The site on this target, a DUF6033 family protein from an unclassified Clostridium, poses a mixed chemical problem. A binder must satisfy the backbone hydrogen bonds of a β-strand, cover a partly hydrophobic helical surface beside it, and accommodate charges of both signs around the rim.

Target sequence: MTLEINNNLDSTNEYFKSLCEKFPNIKFNMTTDKVGSGTQLTVNLSPKLVEKMSKNPKLAEDIEKALSTEPATFEWLKNMCKTNGQELSTRYVVYDENGESVSSSELRTISNDNFSKIHKYDENRNKNIKK

Starting 75-residue minibinder: NITIITMKPKVEIKGTTYDVTVEVIDDDDEDNTIRSIFIIKFPFNDDIDEDDILKARLLLYQLAQLLAQFLKSLL

A model of the two together, with the target as the first chain:
Amino acid sequence: MTLEINNNLDSTNEYFKSLCEKFPNIKFNMTTDKVGSGTQLTVNLSPKLVEKMSKNPKLAEDIEKALSTEPATFEWLKNMCKTNGQELSTRYVVYDENGESVSSSELRTISNDNFSKIHKYDENRNKNIKK
Amino acid sequence: NITIITMKPKVEIKGTTYDVTVEVIDDDDEDNTIRSIFIIKFPFNDDIDEDDILKARLLLYQLAQLLAQFLKSLL
Repeated sequence: MTLEINNNLDSTNEYFKSLCEKFPNIKFNMTTDKVGSGTQLTVNLSPKLVEKMSKNPKLAEDIEKALSTEPATFEWLKNMCKTNGQELSTRYVVYDENGESVSSSELRTISNDNFSKIHKYDENRNKNIKK
Repeated sequence: NITIITMKPKVEIKGTTYDVTVEVIDDDDEDNTIRSIFIIKFPFNDDIDEDDILKARLLLYQLAQLLAQFLKSLL
């Protein structure tokens, strides 16, 4: 009764381990939770998606192509932040059970210039108010 | 102060059109911080070349950054 279920769970877990080995620069979680940071590339995969991929080589190939672009995307975002004097403070990526991805990236200004920027900002508001 | 712009551009790859969402949230609070949330829904579970996926993703992030910069220039 449980033998086929156990084999499917084992196959799903084996496939997930193979993903982690194939993409060592990606930290994978089997979850739909929004887990991530600005310093470590984290990709959250729906457990149902991973199960589907383990059973469908064509789907696995298609999703793995998308996964292969995540490192370059992450590096581009970090470099853009550096160019703009910003920090990538929070980022997560979630692939749902259908393979649709949603990503969120939070960019924040680095705080060491806060006194200078606050002074300039107040001057601009005063000028606007005088109108 | 929170300003939100949501765009739903259409991306065409090899004759197939994909509906994508790009959302930029600009939160100018205590530290003159721009908090930009780039929400990109990727229905790219089709057979799409890696190069096309990467190009689409980078263009969408470039759009999001331009929108964020445009919002700051208005304030």

Nothing here is assayed; every structure and every effect on binding is a model's prediction. At the outset, the binder's fourth strand pairs with the target strand around Ser103, its helix lies against the target's Thr69, Trp76 and Met80, and the connecting loop approaches the target's Lys58 and Lys65. Edits always refer to the binder.

## Step 1: R35A and L54F

With R35A and L54F, predicted binding is sharply diminished. Alanine gives up the salt bridge from binder Arg35 to target Glu106, while Phe54 meets the same target residues as leucine, Thr69 and Ala72. The ring may be too bulky there, but the two effects cannot be separated.

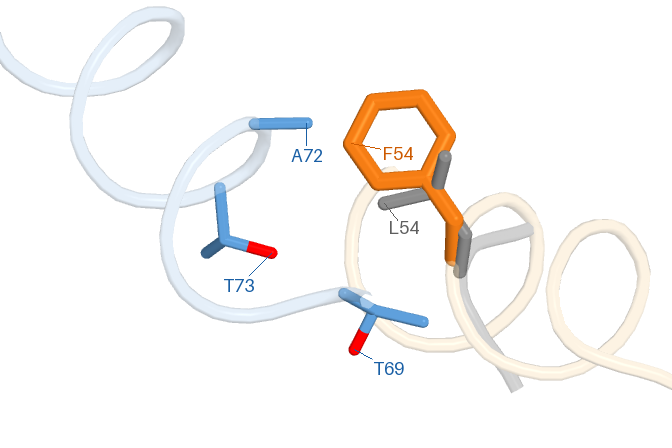
L54F beside target Thr69, Ala72 and Thr73, with the old side chain gray, the new one orange and target residues blue. These views use one predicted model apiece and draw its polar contacts as dashes; the text goes by what most predictions agree on, which may be fewer bonds.

## Step 2: R35N and R57Q

What R35N with R57Q does to predicted binding is essentially nothing. That is surprising: the Glu106 bridge goes again, and Gln57 loses arginine's bridge to target Glu70 and its hydrogen bonds to Ala66, Thr69 and Tyr95. New contacts, binder Asn35 with target Arg108 and binder Asp47's backbone with target Asp62, may compensate. The starting design stays.

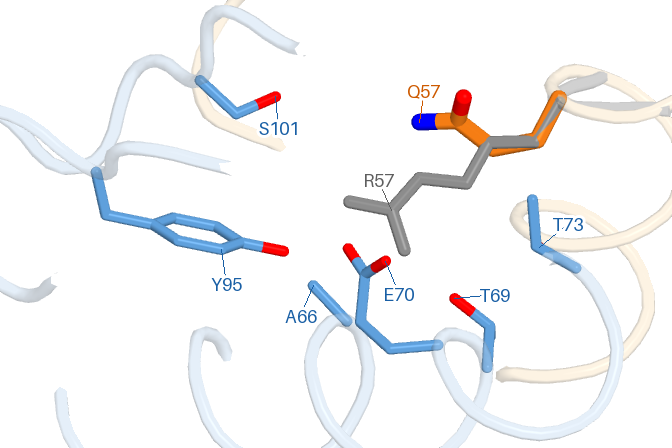
R57Q with target Ala66, Thr69, Glu70 and Tyr95.

## Step 3: I40T

I40T may render the binder less potent than the starting design. The backbone hydrogen bond at position 40 moves from target Ser103 to Ser101, and binder Phe38 loses target Leu107. This suggests that isoleucine, though similar in shape to threonine, helps hold the strands in register.

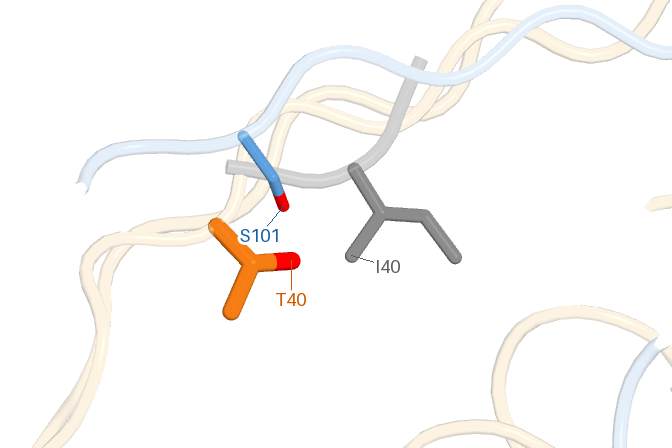
I40T near target Ser101, with the old binder overlaid on the new pose.

## Step 4: Q65L

In this binder, Q65L reduces predicted binding. Leucine keeps glutamine's contact with target Met80 and adds Trp76, which looks like a good hydrophobic match. Binder Asp47 loses its bridge to target Lys58, but the local contacts offer no explanation.

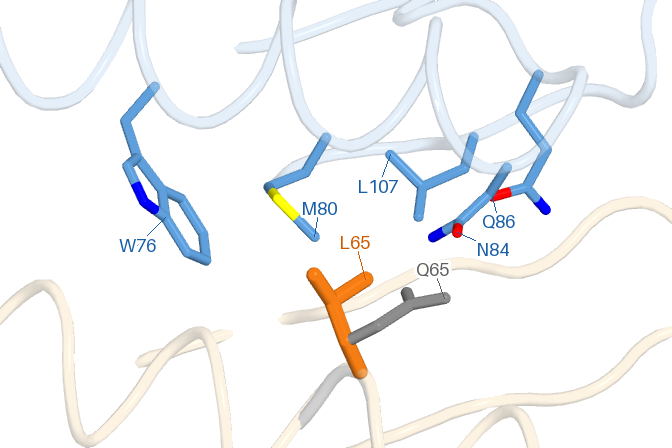
Q65L with target Trp76 and Met80.

## Step 5: I48V

With I48V, predicted binding goes up, and this becomes the best design so far. Both side chains merely graze target Lys65, but the backbone of neighboring binder Asp47 gains a hydrogen bond to target Asp62. Removing one carbon may let the loop settle.

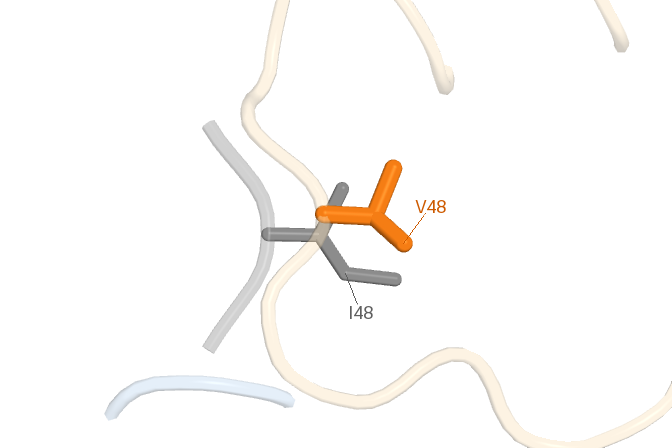
I48V, with no target residue close enough to draw.

## Step 6: I40W and Q65Y

The I40W, Q65Y mutant is expected to bind less avidly than the best design so far. Tyr65 adds contact with target Leu107 and hydrogen bonds to Asn84 and Gln86. However, Trp40 pairs with target Ser101 instead of Ser103, and binder Ile34 and Ser36 also slip by two residues. The echo of step 3 points toward position 40, without isolating it.

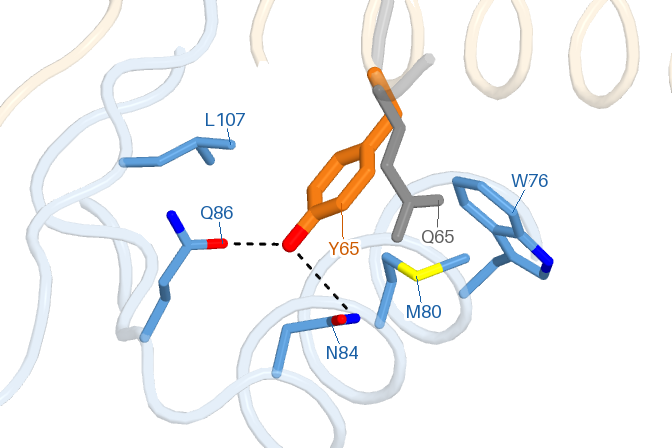
Q65Y with target Met80, Asn84, Gln86 and Leu107.

## Step 7: F42Y and L71K

F42Y and L71K leave computed binding greatly diminished. Binder Phe42 pairs its backbone with target Ser101; tyrosine loses that bond and lies against target Leu59 and Asp62 as the binder moves. Position 71 has no lasting target contact either way, so any harm from lysine is presumably indirect, perhaps through the binder's fold.

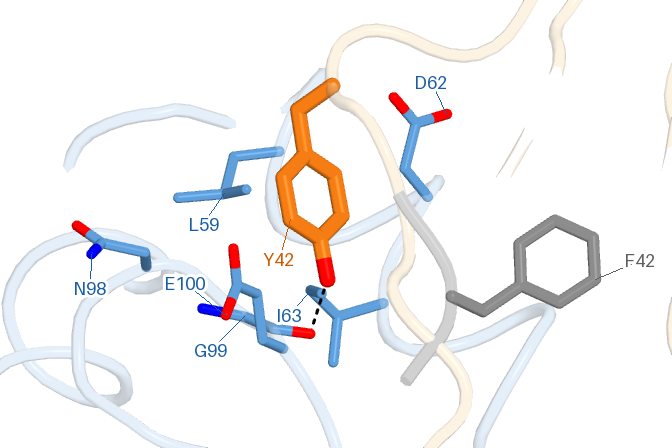
F42Y near target Leu59 and Asp62, with the old binder overlaid on the new pose.

## Step 8: L74Y

The predicted effect of L74Y is to reduce binding. Binder Leu74 rests against target Ile129, whereas tyrosine finds no stable partner. The larger, more polar side chain probably suits this peripheral hydrophobic contact poorly.

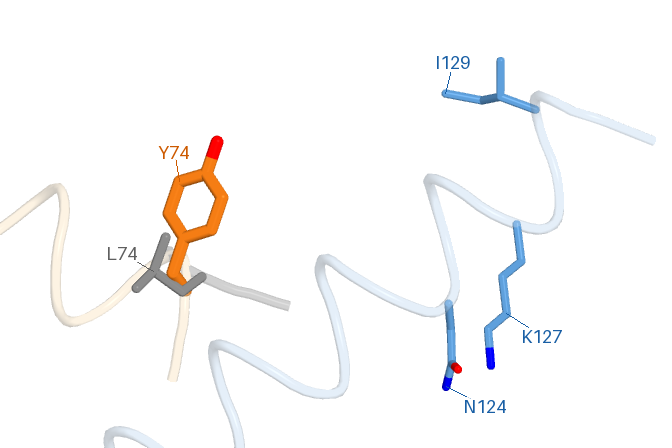
L74Y with target Asn124, Lys127 and Ile129.

## Step 9: P43Y and L74Y

P43Y with L74Y may render the binder far less potent than the best design so far. Ile129 is lost again, and although Tyr43 gains contact with target Gly99 and Glu100, binder Phe44 leaves target Leu59, Asp62 and Ile63. Since L74Y alone costs less, proline's rigidity probably helps position Phe44.

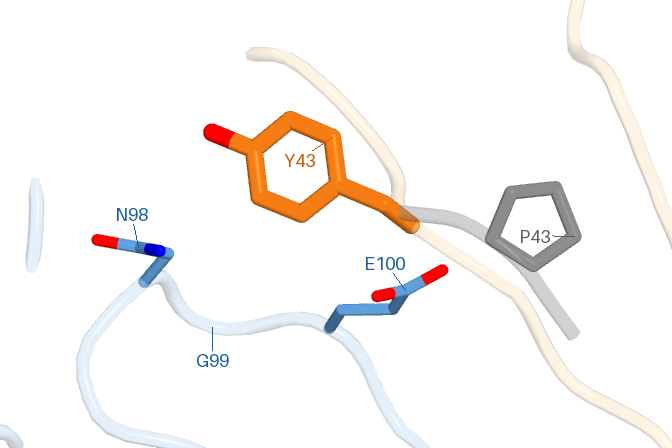
P43Y with target Asn98, Gly99 and Glu100.

## Step 10: D49E

D49E reduces modelled binding. Neither acid engages the target consistently, yet the Asp47 backbone bond gained in step 5 disappears. With charge unchanged, the likely cause is a change in loop geometry.

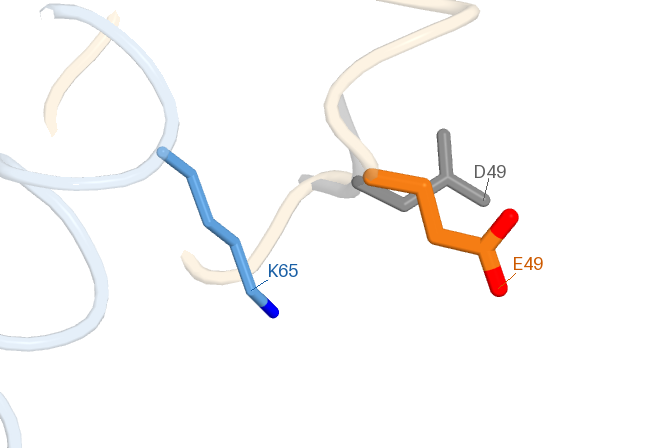
D49E near target Lys65.

## Step 11: Y61S

For Y61S, predicted binding goes down. Binder Tyr61 spans target Thr73, Trp76 and Leu77 and hydrogen-bonds to Arg91 and Ser103, linking the target's helix and sheet. Serine retains only Trp76 and the binder repositions, probably because too little side chain remains to fill the space.

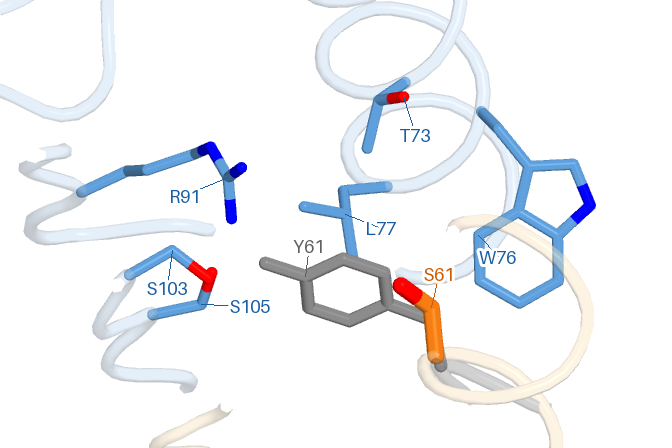
Y61S with target Thr73, Trp76, Leu77, Arg91 and Ser103.

## Step 12: Y61R and L71R

The Y61R, L71R mutant is predicted to bind much less avidly than the best design so far. Arg61 keeps target Thr73, Trp76 and Ser103, but loses Leu77 and brings positive charge close to target Arg91, and the binder moves. Repulsion is plausible, although Arg71, away from the interface, could also disturb the fold.

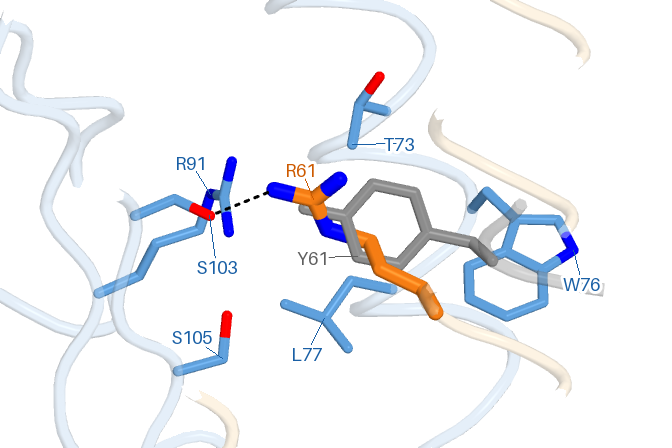
Y61R with target Trp76, Leu77, Arg91 and Ser103.

## Step 13: T3S and I5W

With T3S and I5W, predicted binding is enhanced, giving a new best design so far. Both lie in the binder's first strand. Neither new residue holds a target contact, and Ile5 only brushed target Ile129, so the contacts leave this gain unexplained.

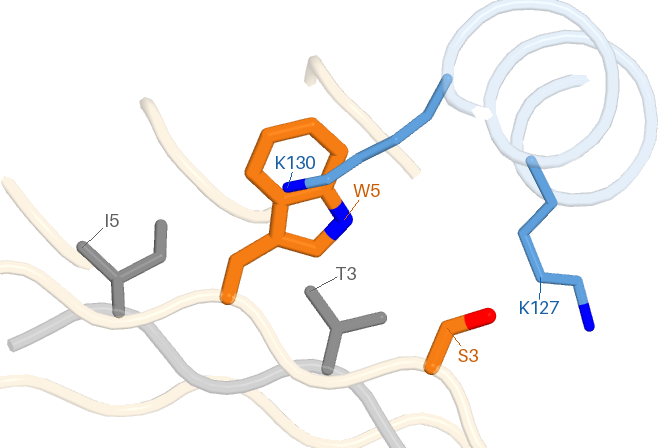
T3S and I5W near target Lys127 and Lys130, with the old binder overlaid on the new pose.

## Step 14: K41F and L75Q

What K41F with L75Q does to predicted binding is reduce it severely. Binder Lys41 lies against target Val102; phenylalanine loses this and only skims Glu100, while Gln75 drops a faint contact with target Asp122. The binder moves and loses backbone bonds to target Leu107 and Thr109. Disrupted pairing is the likely cost, whichever edit triggers it.

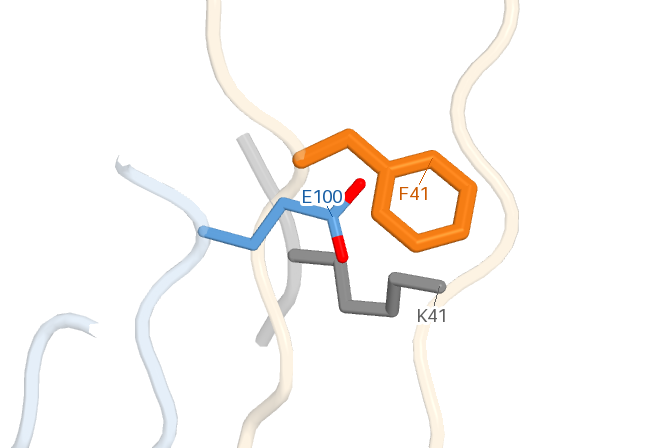
K41F near target Glu100, with the old binder overlaid on the new pose.

## Step 15: S3W and F38M

S3W with F38M is predicted to leave the binder about as potent as the best design so far, so neither is kept. Position 3 remains off the interface. Met38 preserves phenylalanine's backbone bond to target Ser105 and its contact with Leu107, suggesting that a flexible hydrophobe can replace the ring.

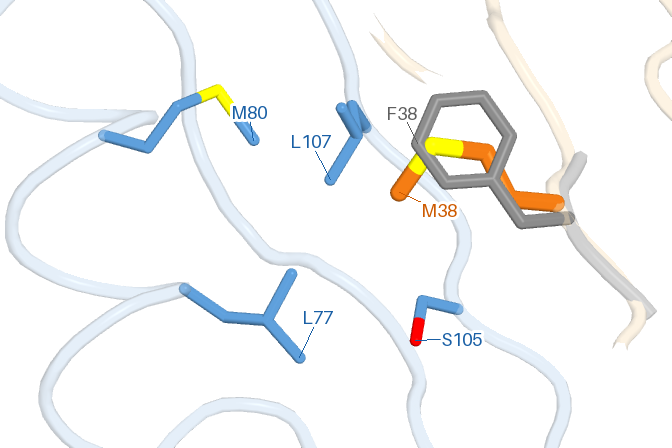
F38M with target Leu77, Met80, Ser105 and Leu107.

## Step 16: W5I and I39T

In this binder, W5I with I39T hardly alters predicted binding, and neither is carried forward. Thr39 trades isoleucine's nonpolar contact with target Ser104 for a hydrogen bond, a reasonable exchange beside a hydroxyl. Restoring Ile5 shows no net cost, though Thr39 could mask one.

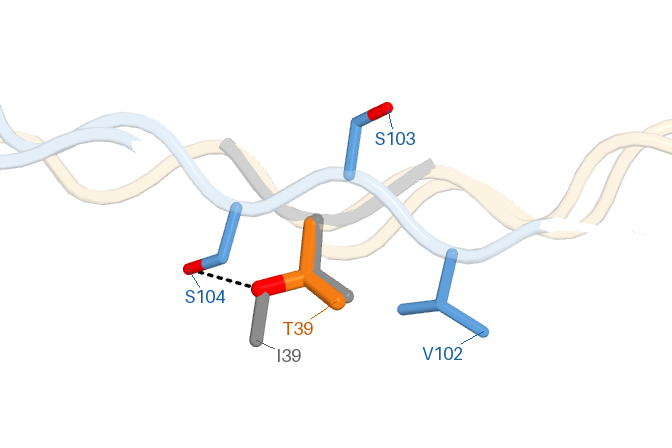
I39T with target Val102, Ser103 and Ser104.

## Step 17: Y61Q

With Y61Q, predicted binding stays put, and tyrosine is retained. Glutamine loses both hydrogen bonds and target Thr73 but still reaches Trp76 and Leu77. Serine and arginine both lose Leu77, so reaching this hydrophobic pair with a neutral side chain may matter more than the ring or its hydroxyl.

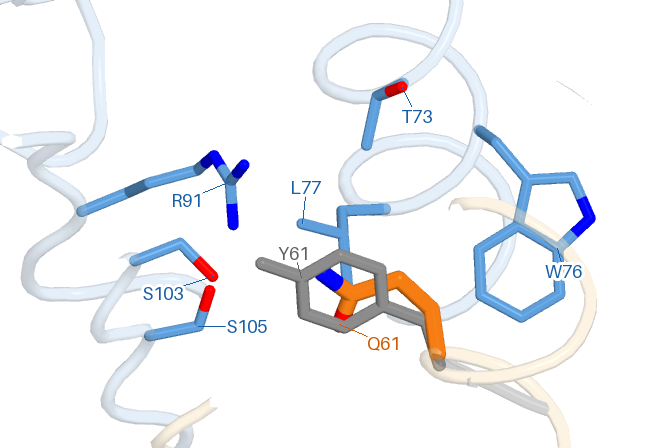
Y61Q with target Trp76, Leu77, Arg91 and Ser103.

## Step 18: D47P and L58F

The D47P, L58F mutant is expected to bind far less avidly than the best design so far, and it docks differently. Proline, lacking both a carboxylate and an amide hydrogen, loses the bridge to target Lys65 and the backbone bond to Asp62. Binder position 58 also loses target Trp76. Either edit could be responsible.

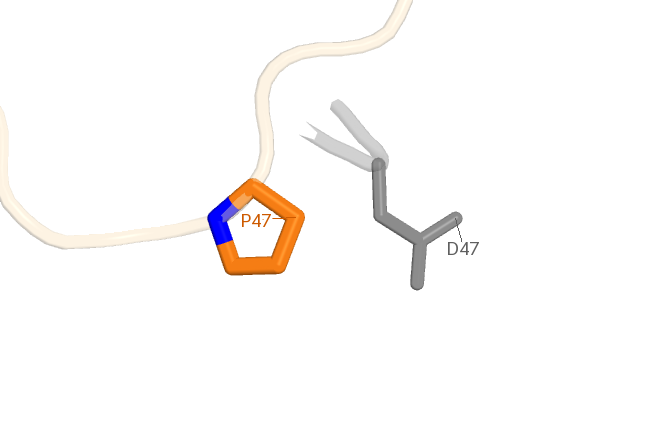
D47P, with the old binder overlaid on the new pose and no target residue close enough to draw.

## What this target wants

The best design overall comes from step 13 and carries T3S, I5W and I48V. Its predicted binding is far better than the starting design's, with a confidently modelled interface.

Final sequence: NISIWTMKPKVEIKGTTYDVTVEVIDDDDEDNTIRSIFIIKFPFNDDVDEDDILKARLLLYQLAQLLAQFLKSLL

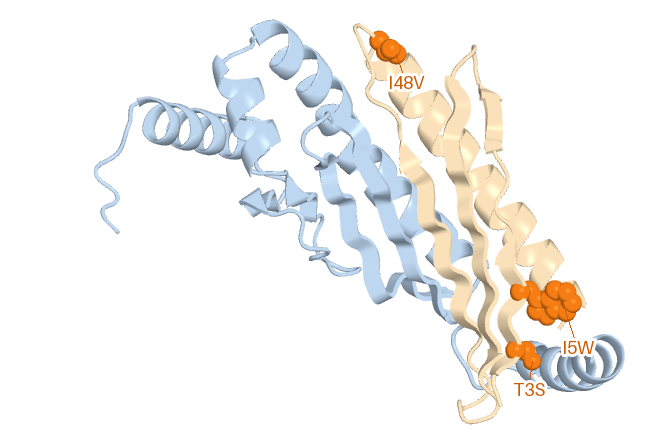
The final complex, with the target pale blue, the binder pale orange and side chains that differ from the start as orange spheres.

The predictions favor an intact strand pairing, with binder positions 34, 36, 38, 40 and 42 bonded to target Thr109, Leu107, Ser105, Ser103 and Ser101. They favor isoleucine at 40 and accept phenylalanine or methionine at 38, and isoleucine or threonine at 39. Lys41 and Phe42 are safest left alone, though each changes only alongside another edit.

In the binder's loop, the favored arrangement has Pro43, Phe44 against target Leu59 and Ile63, aspartates at 46 and 47 facing target Lys58 and Lys65, and the shorter Val48 and Asp49. Along its helix, the favored design keeps leucines at 54, 58 and 74, glutamine at 65, and a sizeable neutral residue at 61 reaching target Trp76 and Leu77. The salt bridges from binder Arg35 and Arg57 appear negotiable.

The predictions argue against edits that slip the strand or unsettle the loop, against serine and probably positive charge at 61, and against trusting a side chain simply because it adds contacts.